The target is the small subunit of acetolactate synthase 2 from Gammaproteobacteria.

Target sequence: MMQHQLSIRAQSRPEMLERVLRVVRHRGFQVSSMHMVSALNTDNITIELTVTSQRPVSLLSSQLSKLMGVSCVEIQQ

Starting nanobody, numbered sequentially along the chain: QVQLVESGGGLVQAGDSLRLSCAASGLTSSIYQLGWFRQAPGREREFVASIFLKDGETYGTDSVKGRFAISRDNAKNTMYLQMNSLKPEDTAVYYCAASERKFSVLIYDYWGQGTQVTVSS

Predicted complex (target, then binder):
């Protein structure tokens, strides 16, 4: 079981966190911690996730990057 | 060598304002973000606010939103934290930090030594 940290920049929308977490669950990743931080002057947020899985994290980052309103996904190594 | 030196801390009364400065030197092109953290006695260090160097976008926690503002003077390589309407719960050591992470708001690679802010009631 590998642990990974991801940082996701996205638009601040009511459904954004739910959509992100749905992809994480659907791809077989378990969230061990989550932090969401809002931009002060724009509609952006960051979602900072720590996830665990036996699956490659690149699968998750690829799918998250396809979500409407997600602009960036960075895997923290 | 990245070096970060905080200044401007002190003892103030609740409701006062205070401006912290972070003198940053040795910043390389791999530094994407500068930020402020704080740590109160017996508590974990917490994120306060940050500014991305390329586009100037800023992030901050809910507890300081509307009261604190982060800014940067590129000519002086100095980042500021303007703290208004200070409360006793803002009492902490404040740290300046720099990040090589391109998009992360919470992961920082270089740290200053800290400056004490004390807010009395």
């Amino acid at each position: 079981m590998m642990q990974h940290q991801l940082s996701i920049r996205a638009q601040s929308r009511p459904e954004m966190l739910e959509r992100v977490l749905r992809v994480v669950r659907h791809r077989g990743f378990q969230v061990s911690s989550m932090h969401m931080v809002s931009a002060l002057n724009t509609d952006n947020i960051t979602i900072e996730l720590t996830v665990t899985s036996q699956r490659p994290v690149s699968l998750l980052s690829s799918q998250l990057s396809k979500l409407m309103g997600v602009s960036c996904v960075e895997i923290q190594q | 060598q990245v070096q970060l030196v905080e200044s401007g801390g002190g003892l103030v009364q609740a409701g006062d304002s205070l401006r912290l400065s972070c003198a940053a030197s040795g910043l390389t092109s791999s530094i994407y973000q500068l930020g402020w953290f704080r740590q109160a006695p017996g508590r974990e260090r917490e994120f306060v606010a940050s500014i991305f160097l390329k586009d100037g976008e800023t992030y901050g926690t809910d507890s300081v939103k509307g009261r604190f503002a982060i800014s940067r003077d590129n000519a002086k390589n100095t980042m500021y934290l303007q703290m208004n309407s200070l409360k006793p719960e803002d009492t902490a050591v404040y740290y300046c930090a720099a990040s090589e992470r391109k998009f992360s708001v919470l992961i920082y690679d270089y740290w200053g030594q800290g400056t004490q802010v004390t807010v009395s009631s």

All structures and effects on binding described here are computed estimates, and none has been tested by experiment.

Is predicted binding gained or reduced with K102→N in the binder's CDR3?

Prediction: Neither; it is about the same, and the starting design remains the parent, the best so far on which the next change is made. K102 hydrogen-bonds to target E74 through its backbone. Asparagine keeps that bond and adds one from its side chain, with no evident benefit.

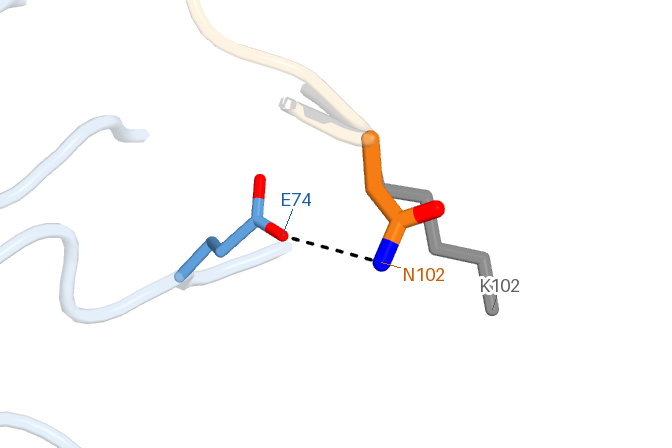
K102→N beside target E74, with the old side chain in gray, the new one in orange and target residues in blue. These views use one predicted model apiece and draw its polar contacts as dashes; the text counts only contacts that most of the models share.

Does S104→R, also in CDR3, weaken or strengthen the binder's modeled grip?

Prediction: It weakens it, so the parent stays. Serine hydrogen-bonds to S7 and E48 on the target's strands. Arginine forms a salt bridge with E48, but nearby binder residues R101 and K102 lose their bonds to target Q76 and E74. The long side chain probably disturbs the loop by more than the charge pairing repays.

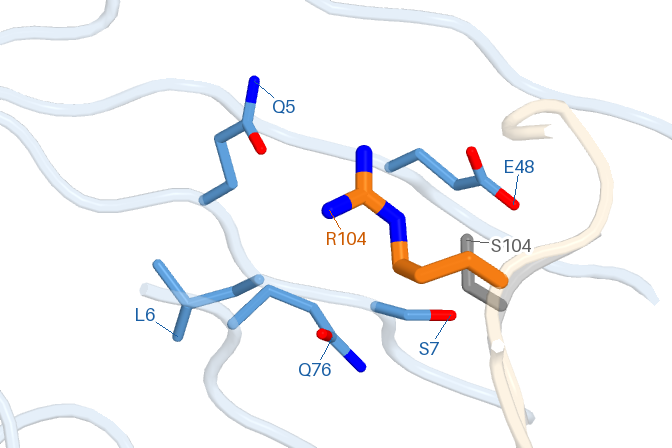
S104→R with target S7, E48 and their neighbors.

How would you tag the Y59→F design, changed in CDR2: better, worse or tie?

Prediction: Better, and it becomes the parent. Y59 packs against target V37, S38, A39, I45 and T46. Phenylalanine keeps these contacts and also reaches target R9. The tyrosine hydroxyl had no hydrogen bond to the target, so removing it may spare the cost of burying a polar group on a largely nonpolar patch.

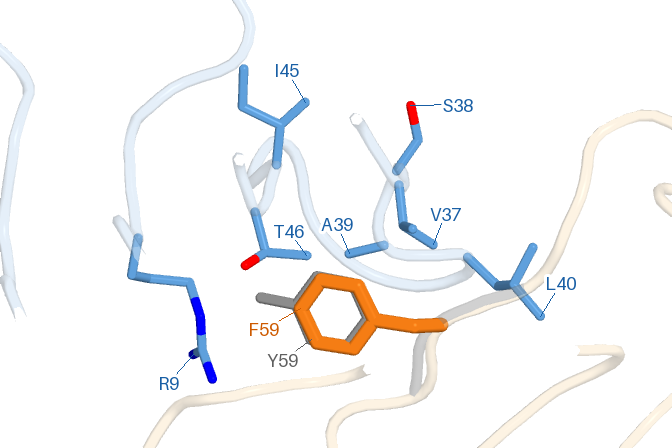
Y59→F among target R9, V37, S38, A39, I45 and T46.

What happens to predicted binding with E100→R + F103→I in CDR3?

Prediction: It goes up sharply, and both changes are carried forward. Position 100 has no stable contact with the target before or after. F103 packs against target C72 and E74, while isoleucine also reaches S7, I8, R9 and V73 and preserves the backbone bonds to R9 and E74. Binder S104 loses its bond to target S7.

The smaller, branched side chain appears to settle more fully between the target's strands. Still, the charge reversal at 100 may contribute, and this design cannot divide the credit.

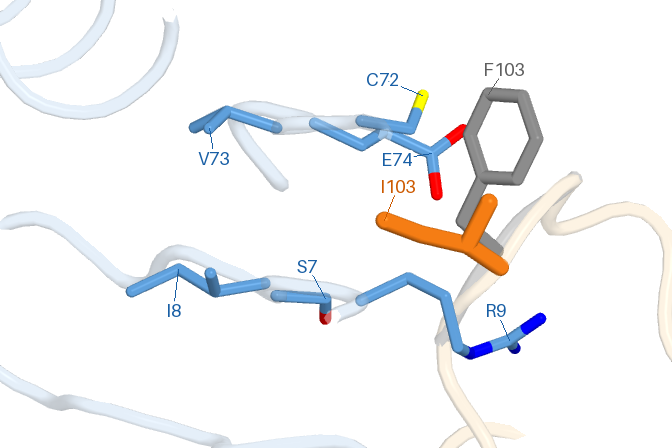
F103→I among target S7, I8, R9, C72, V73 and E74.

With F59→R + V105→S, in CDR2 and CDR3, is binding expected to be gained or reduced?

Prediction: Greatly reduced, and neither change is kept. R59 gains a hydrogen bond to target T46 but gives up the ring's packing on R9, S38 and I45. S105 adds a bond to target E48 but loses valine's packing on V37 and T46. Binder L106 also comes away from target H35 and V37. The new polar bonds seem a poor exchange for nonpolar cover around V37, though either change could be chiefly responsible.

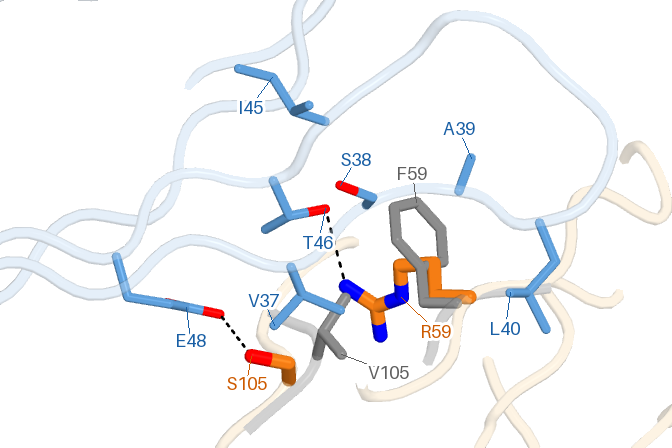
F59→R + V105→S with target V37, A39, I45, T46 and E48.

Would you expect T58→W + R101→Y, in CDR2 and CDR3, to loosen or tighten the grip?

Prediction: It loosens it considerably, and the parent stands. T58 lies along the target loop at L40 and N41. Tryptophan retains the backbone bonds and packing there but loses threonine's side-chain bond to N41. Y101 packs on target E74 and Q76 in place of arginine's hydrogen bond to Q76. Each change removes a polar contact, and this pair alone cannot tell us which matters more.

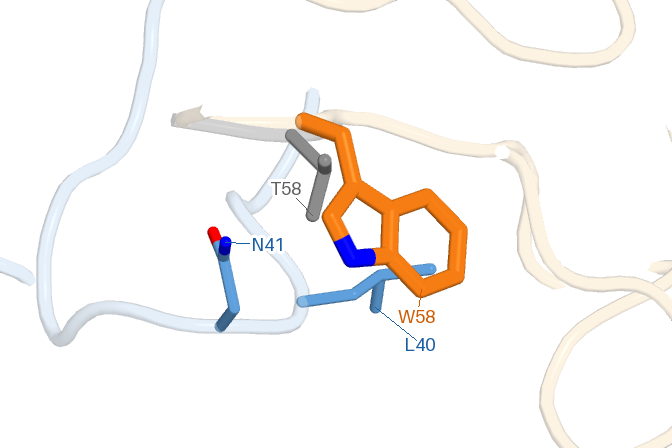
T58→W beside target L40 and N41.

Better, worse or tie: where does Q33→N in CDR1 belong?

Prediction: Better, and N33 joins the parent. Neither side chain makes a lasting contact with the target. Elsewhere, binder R101 gains packing on target Q76, and binder L106 gains a backbone bond to target E48. The shorter side chain may help CDR3 settle, but the contacts offer no direct explanation.

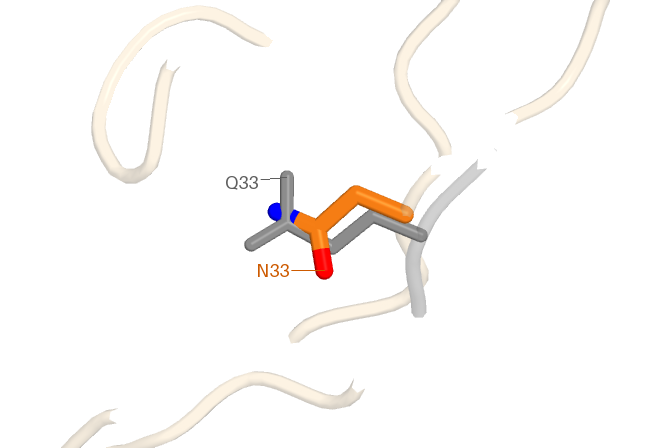
Q33→N, with no target residue close enough to be drawn.

What becomes of modeled binding when CDR3 carries L106→Q?

Prediction: It likely goes down, so leucine stays. L106 packs against target H35, V37 and E48, and its backbone bonds to E48. Glutamine still touches H35 and E48 but loses V37 and the backbone bond, while binder I103 and V105 also shed some packing. A polar amide is plausibly a poorer partner than leucine for the target's valine.

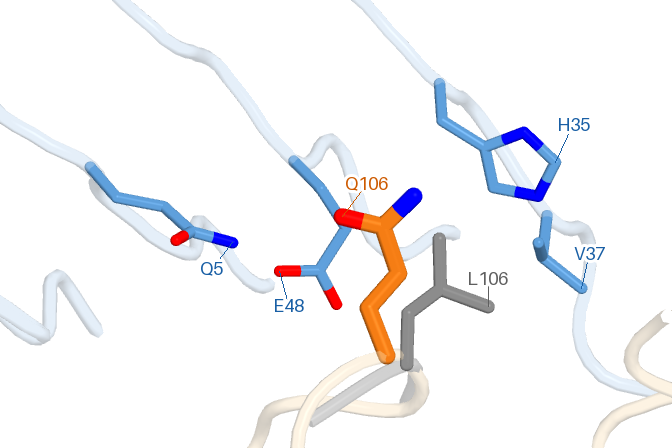
L106→Q with target Q5, H35, V37 and E48.

Does T58→Y + L106→G bring a gain or a reduction in predicted binding?

Prediction: A reduction, and the parent is unchanged. Y58 keeps the backbone bonds to the target loop and adds packing on N41, but loses the side-chain bond to that residue. G106 keeps its backbone bond to target E48 but has no side chain to cover H35 and V37. That loss fits the glutamine result, although the two changes are not separated here.

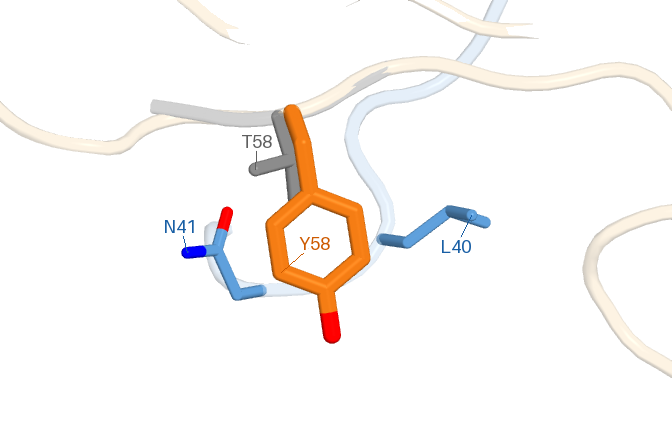
T58→Y next to target L40 and N41.

Does R101→Y on its own weaken or strengthen the computed grip?

Prediction: It weakens it greatly, and arginine is retained. In this parent, R101 packs on target Q76 and hydrogen-bonds to both its side chain and its backbone. Tyrosine packs on E74 and Q76 without those bonds, and binder L106 loses its backbone bond to target E48. Arginine's reach and hydrogen-bond donors seem important here. This change could be enough to explain the earlier T58→W + R101→Y result, leaving the effect of tryptophan unknown.

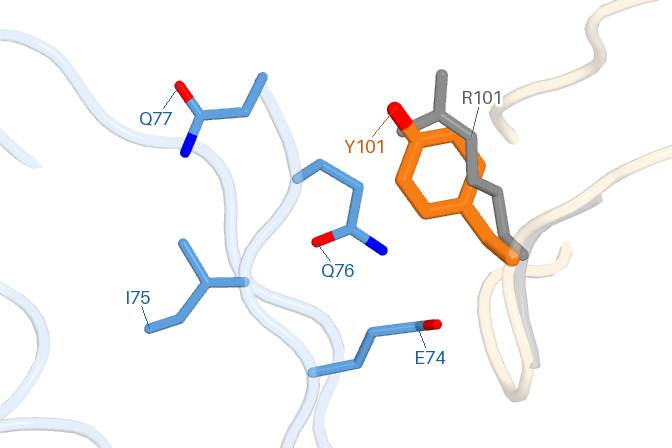
R101→Y alongside target E74, I75, Q76 and Q77.

Which tag fits I107→L in CDR3: better, worse or tie?

Prediction: Tie, so the parent keeps isoleucine. Both residues pack on target Q76, and the other contacts hold. They share the same size and nonpolar character, and this spot appears indifferent to where the side chain branches.

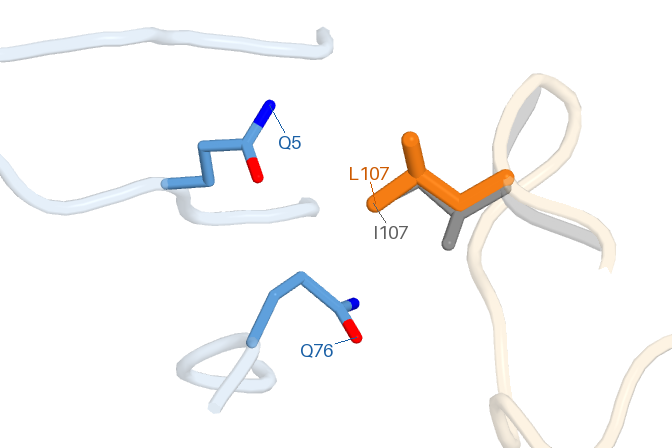
I107→L near target Q5 and Q76.

What happens to expected binding in the E57→L design, changed in CDR2?

Prediction: It likely falls, and the change is dropped. E57 forms a salt bridge with target R9 and hydrogen bonds with T42 and N44. Leucine packs against these residues and A39 but can form none of those bonds. Binder T58 also loses its side-chain bond to target N41, and binder L106 its backbone bond to target E48. This polar site seems to favor a carboxylate over added nonpolar contact.

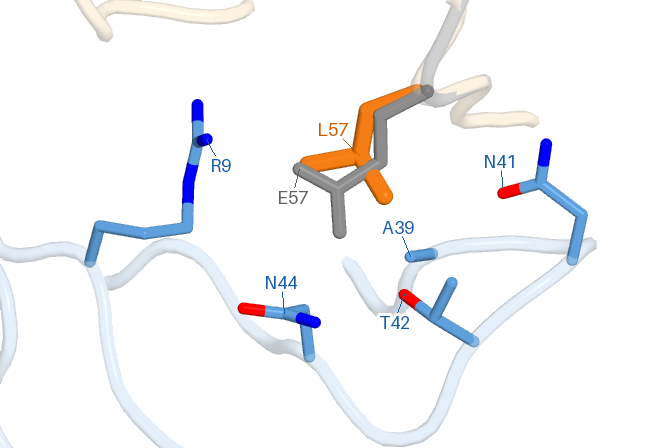
E57→L among target R9, A39, N41, T42 and N44.

Is modeled binding gained or reduced with T58→P + L106→E?

Prediction: Sharply reduced, and the parent remains. Proline keeps the backbone bond to target L40 but loses threonine's bonds to N41, and neighboring binder G56 loses its own bond to N41. E106 hydrogen-bonds to target H35, but it leaves V37 and places a negative charge close to target E48. Charge repulsion and a loosened CDR2 are both plausible causes, and the design does not distinguish them.

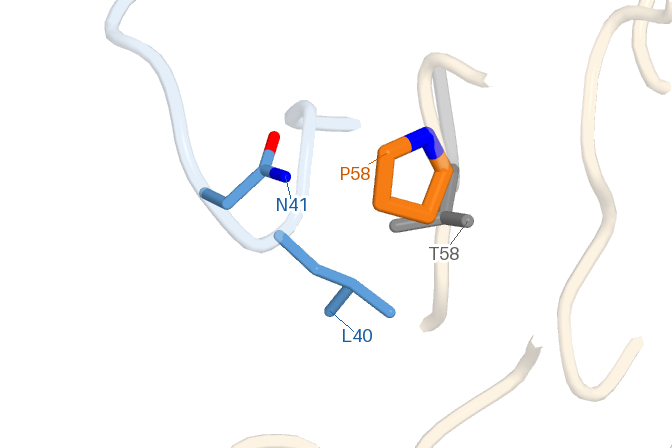
T58→P against target L40 and N41.

Should we expect a weaker or a stronger grip from S104→G?

Prediction: Much weaker, so serine stays. Its hydroxyl bonds to target E48 in the parent. With glycine, the complex has no reliable modeled arrangement, so new contacts cannot be read. Losing the hydroxyl and making the loop more flexible could both matter. Together with the arginine result, this suggests that the position suits a small hydrogen-bonding side chain.

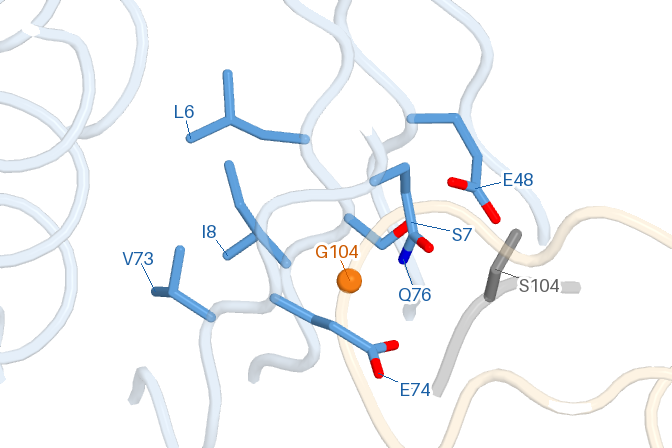
S104→G, overlaid on the parent's pose, with target S7, E48 and surrounding residues.

Would you mark F52→W in CDR2 as better, worse or a tie?

Prediction: Worse by a wide margin, and phenylalanine is kept. F52 only grazes target R9, whereas tryptophan packs against it. However, binder I103 loses its backbone bond to R9, and the bonds from binder T58 to target N41 and from binder L106 to target E48 disappear too. The larger ring may gain its own contact by displacing more useful ones.

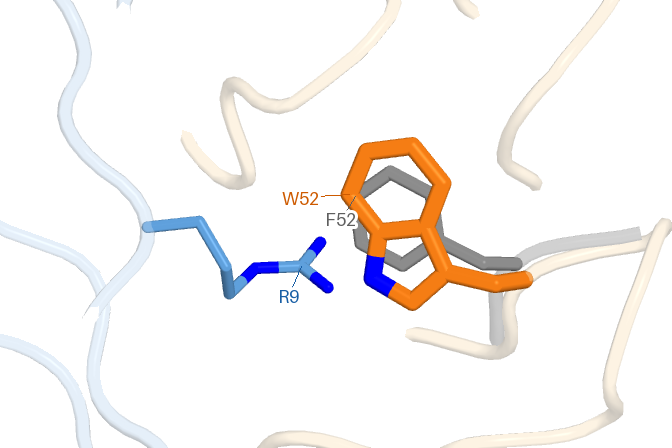
F52→W beside target R9.

Where does predicted binding go with E57→G + I103→N?

Prediction: Far down, and neither change is adopted. Glycine removes the carboxylate that engages target R9, T42 and N44, while asparagine puts a polar group where isoleucine packs between the target's strands. No dependable pose emerges for this design. Both losses could matter, but their shares are unknown.

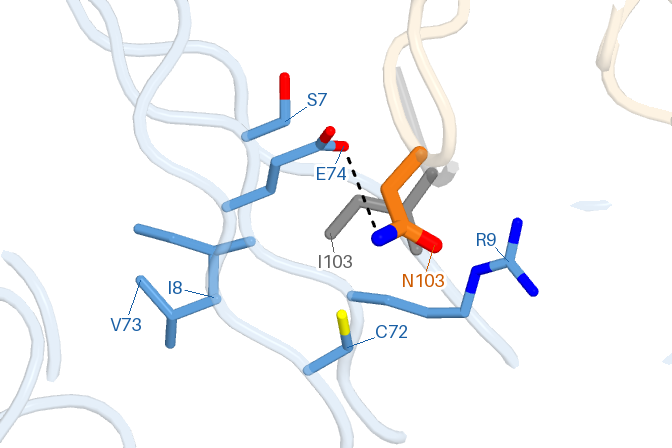
I103→N with target S7, I8, R9, C72, V73 and E74.

Is binding predicted to be gained or reduced with I103→E alone?

Prediction: Greatly reduced, and isoleucine stays. I103 nestles against target S7, I8, R9, C72, V73 and E74, whereas the glutamate design cannot be placed on the target with confidence. A likely reason is the cost of burying a charge beside nonpolar I8 and V73 and near acidic E74. This supports a nonpolar residue at 103, though it does not show how much of the earlier gain came from F103→I.

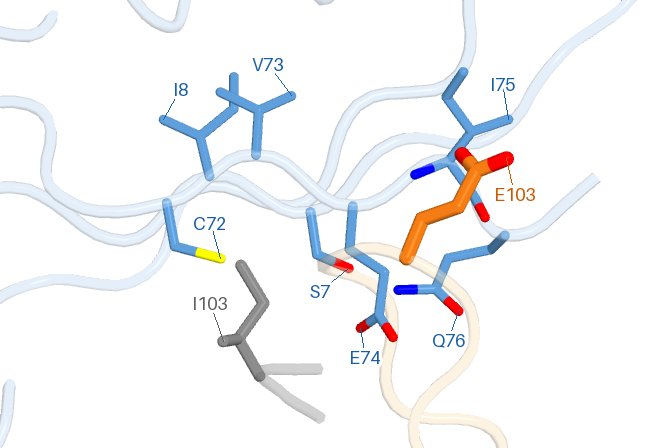
I103→E, overlaid on the parent's pose, with target S7, I8, C72, V73 and E74.

The best design overall carries Q33→N + Y59→F + E100→R + F103→I. It is predicted to bind far better than the starting nanobody, and its interface is modeled with confidence.

Final sequence: QVQLVESGGGLVQAGDSLRLSCAASGLTSSIYNLGWFRQAPGREREFVASIFLKDGETFGTDSVKGRFAISRDNAKNTMYLQMNSLKPEDTAVYYCAASRRKISVLIYDYWGQGTQVTVSS

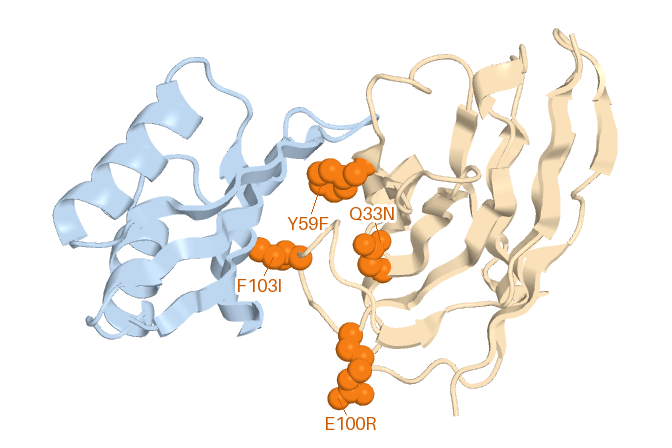
The final complex, with the target in pale blue, the binder in pale orange and the side chains that differ from the start as orange spheres.

What, then, does this target want from a binder? The predictions favor nonpolar side chains on two patches of its strands. Binder I103 fits between target residues 7–9 and 72–74, with backbone bonds to R9 and E74. Binder F59, V105 and L106 cover the area around target V37, joined by F47 from the framework.

Around these patches, the predictions favor specific polar partners: binder E57 for target R9, T42 and N44, a small hydroxyl at binder 104 for target E48, and binder R101 for target Q76. Binder T58 follows the target's L40–N41 loop, though it is never changed alone. The binder tolerates asparagine at 102 and leucine at 107. N33 helps without a steady target contact, and R100 has no separately established role.

The predictions argue against polar or charged replacements on the nonpolar patches, extra bulk at binder 52 or 104, and stripping the hydrogen-bonding side chains from binder 57, 101 or 104. A new contact is unlikely to help if it costs the packing and bonds already around it.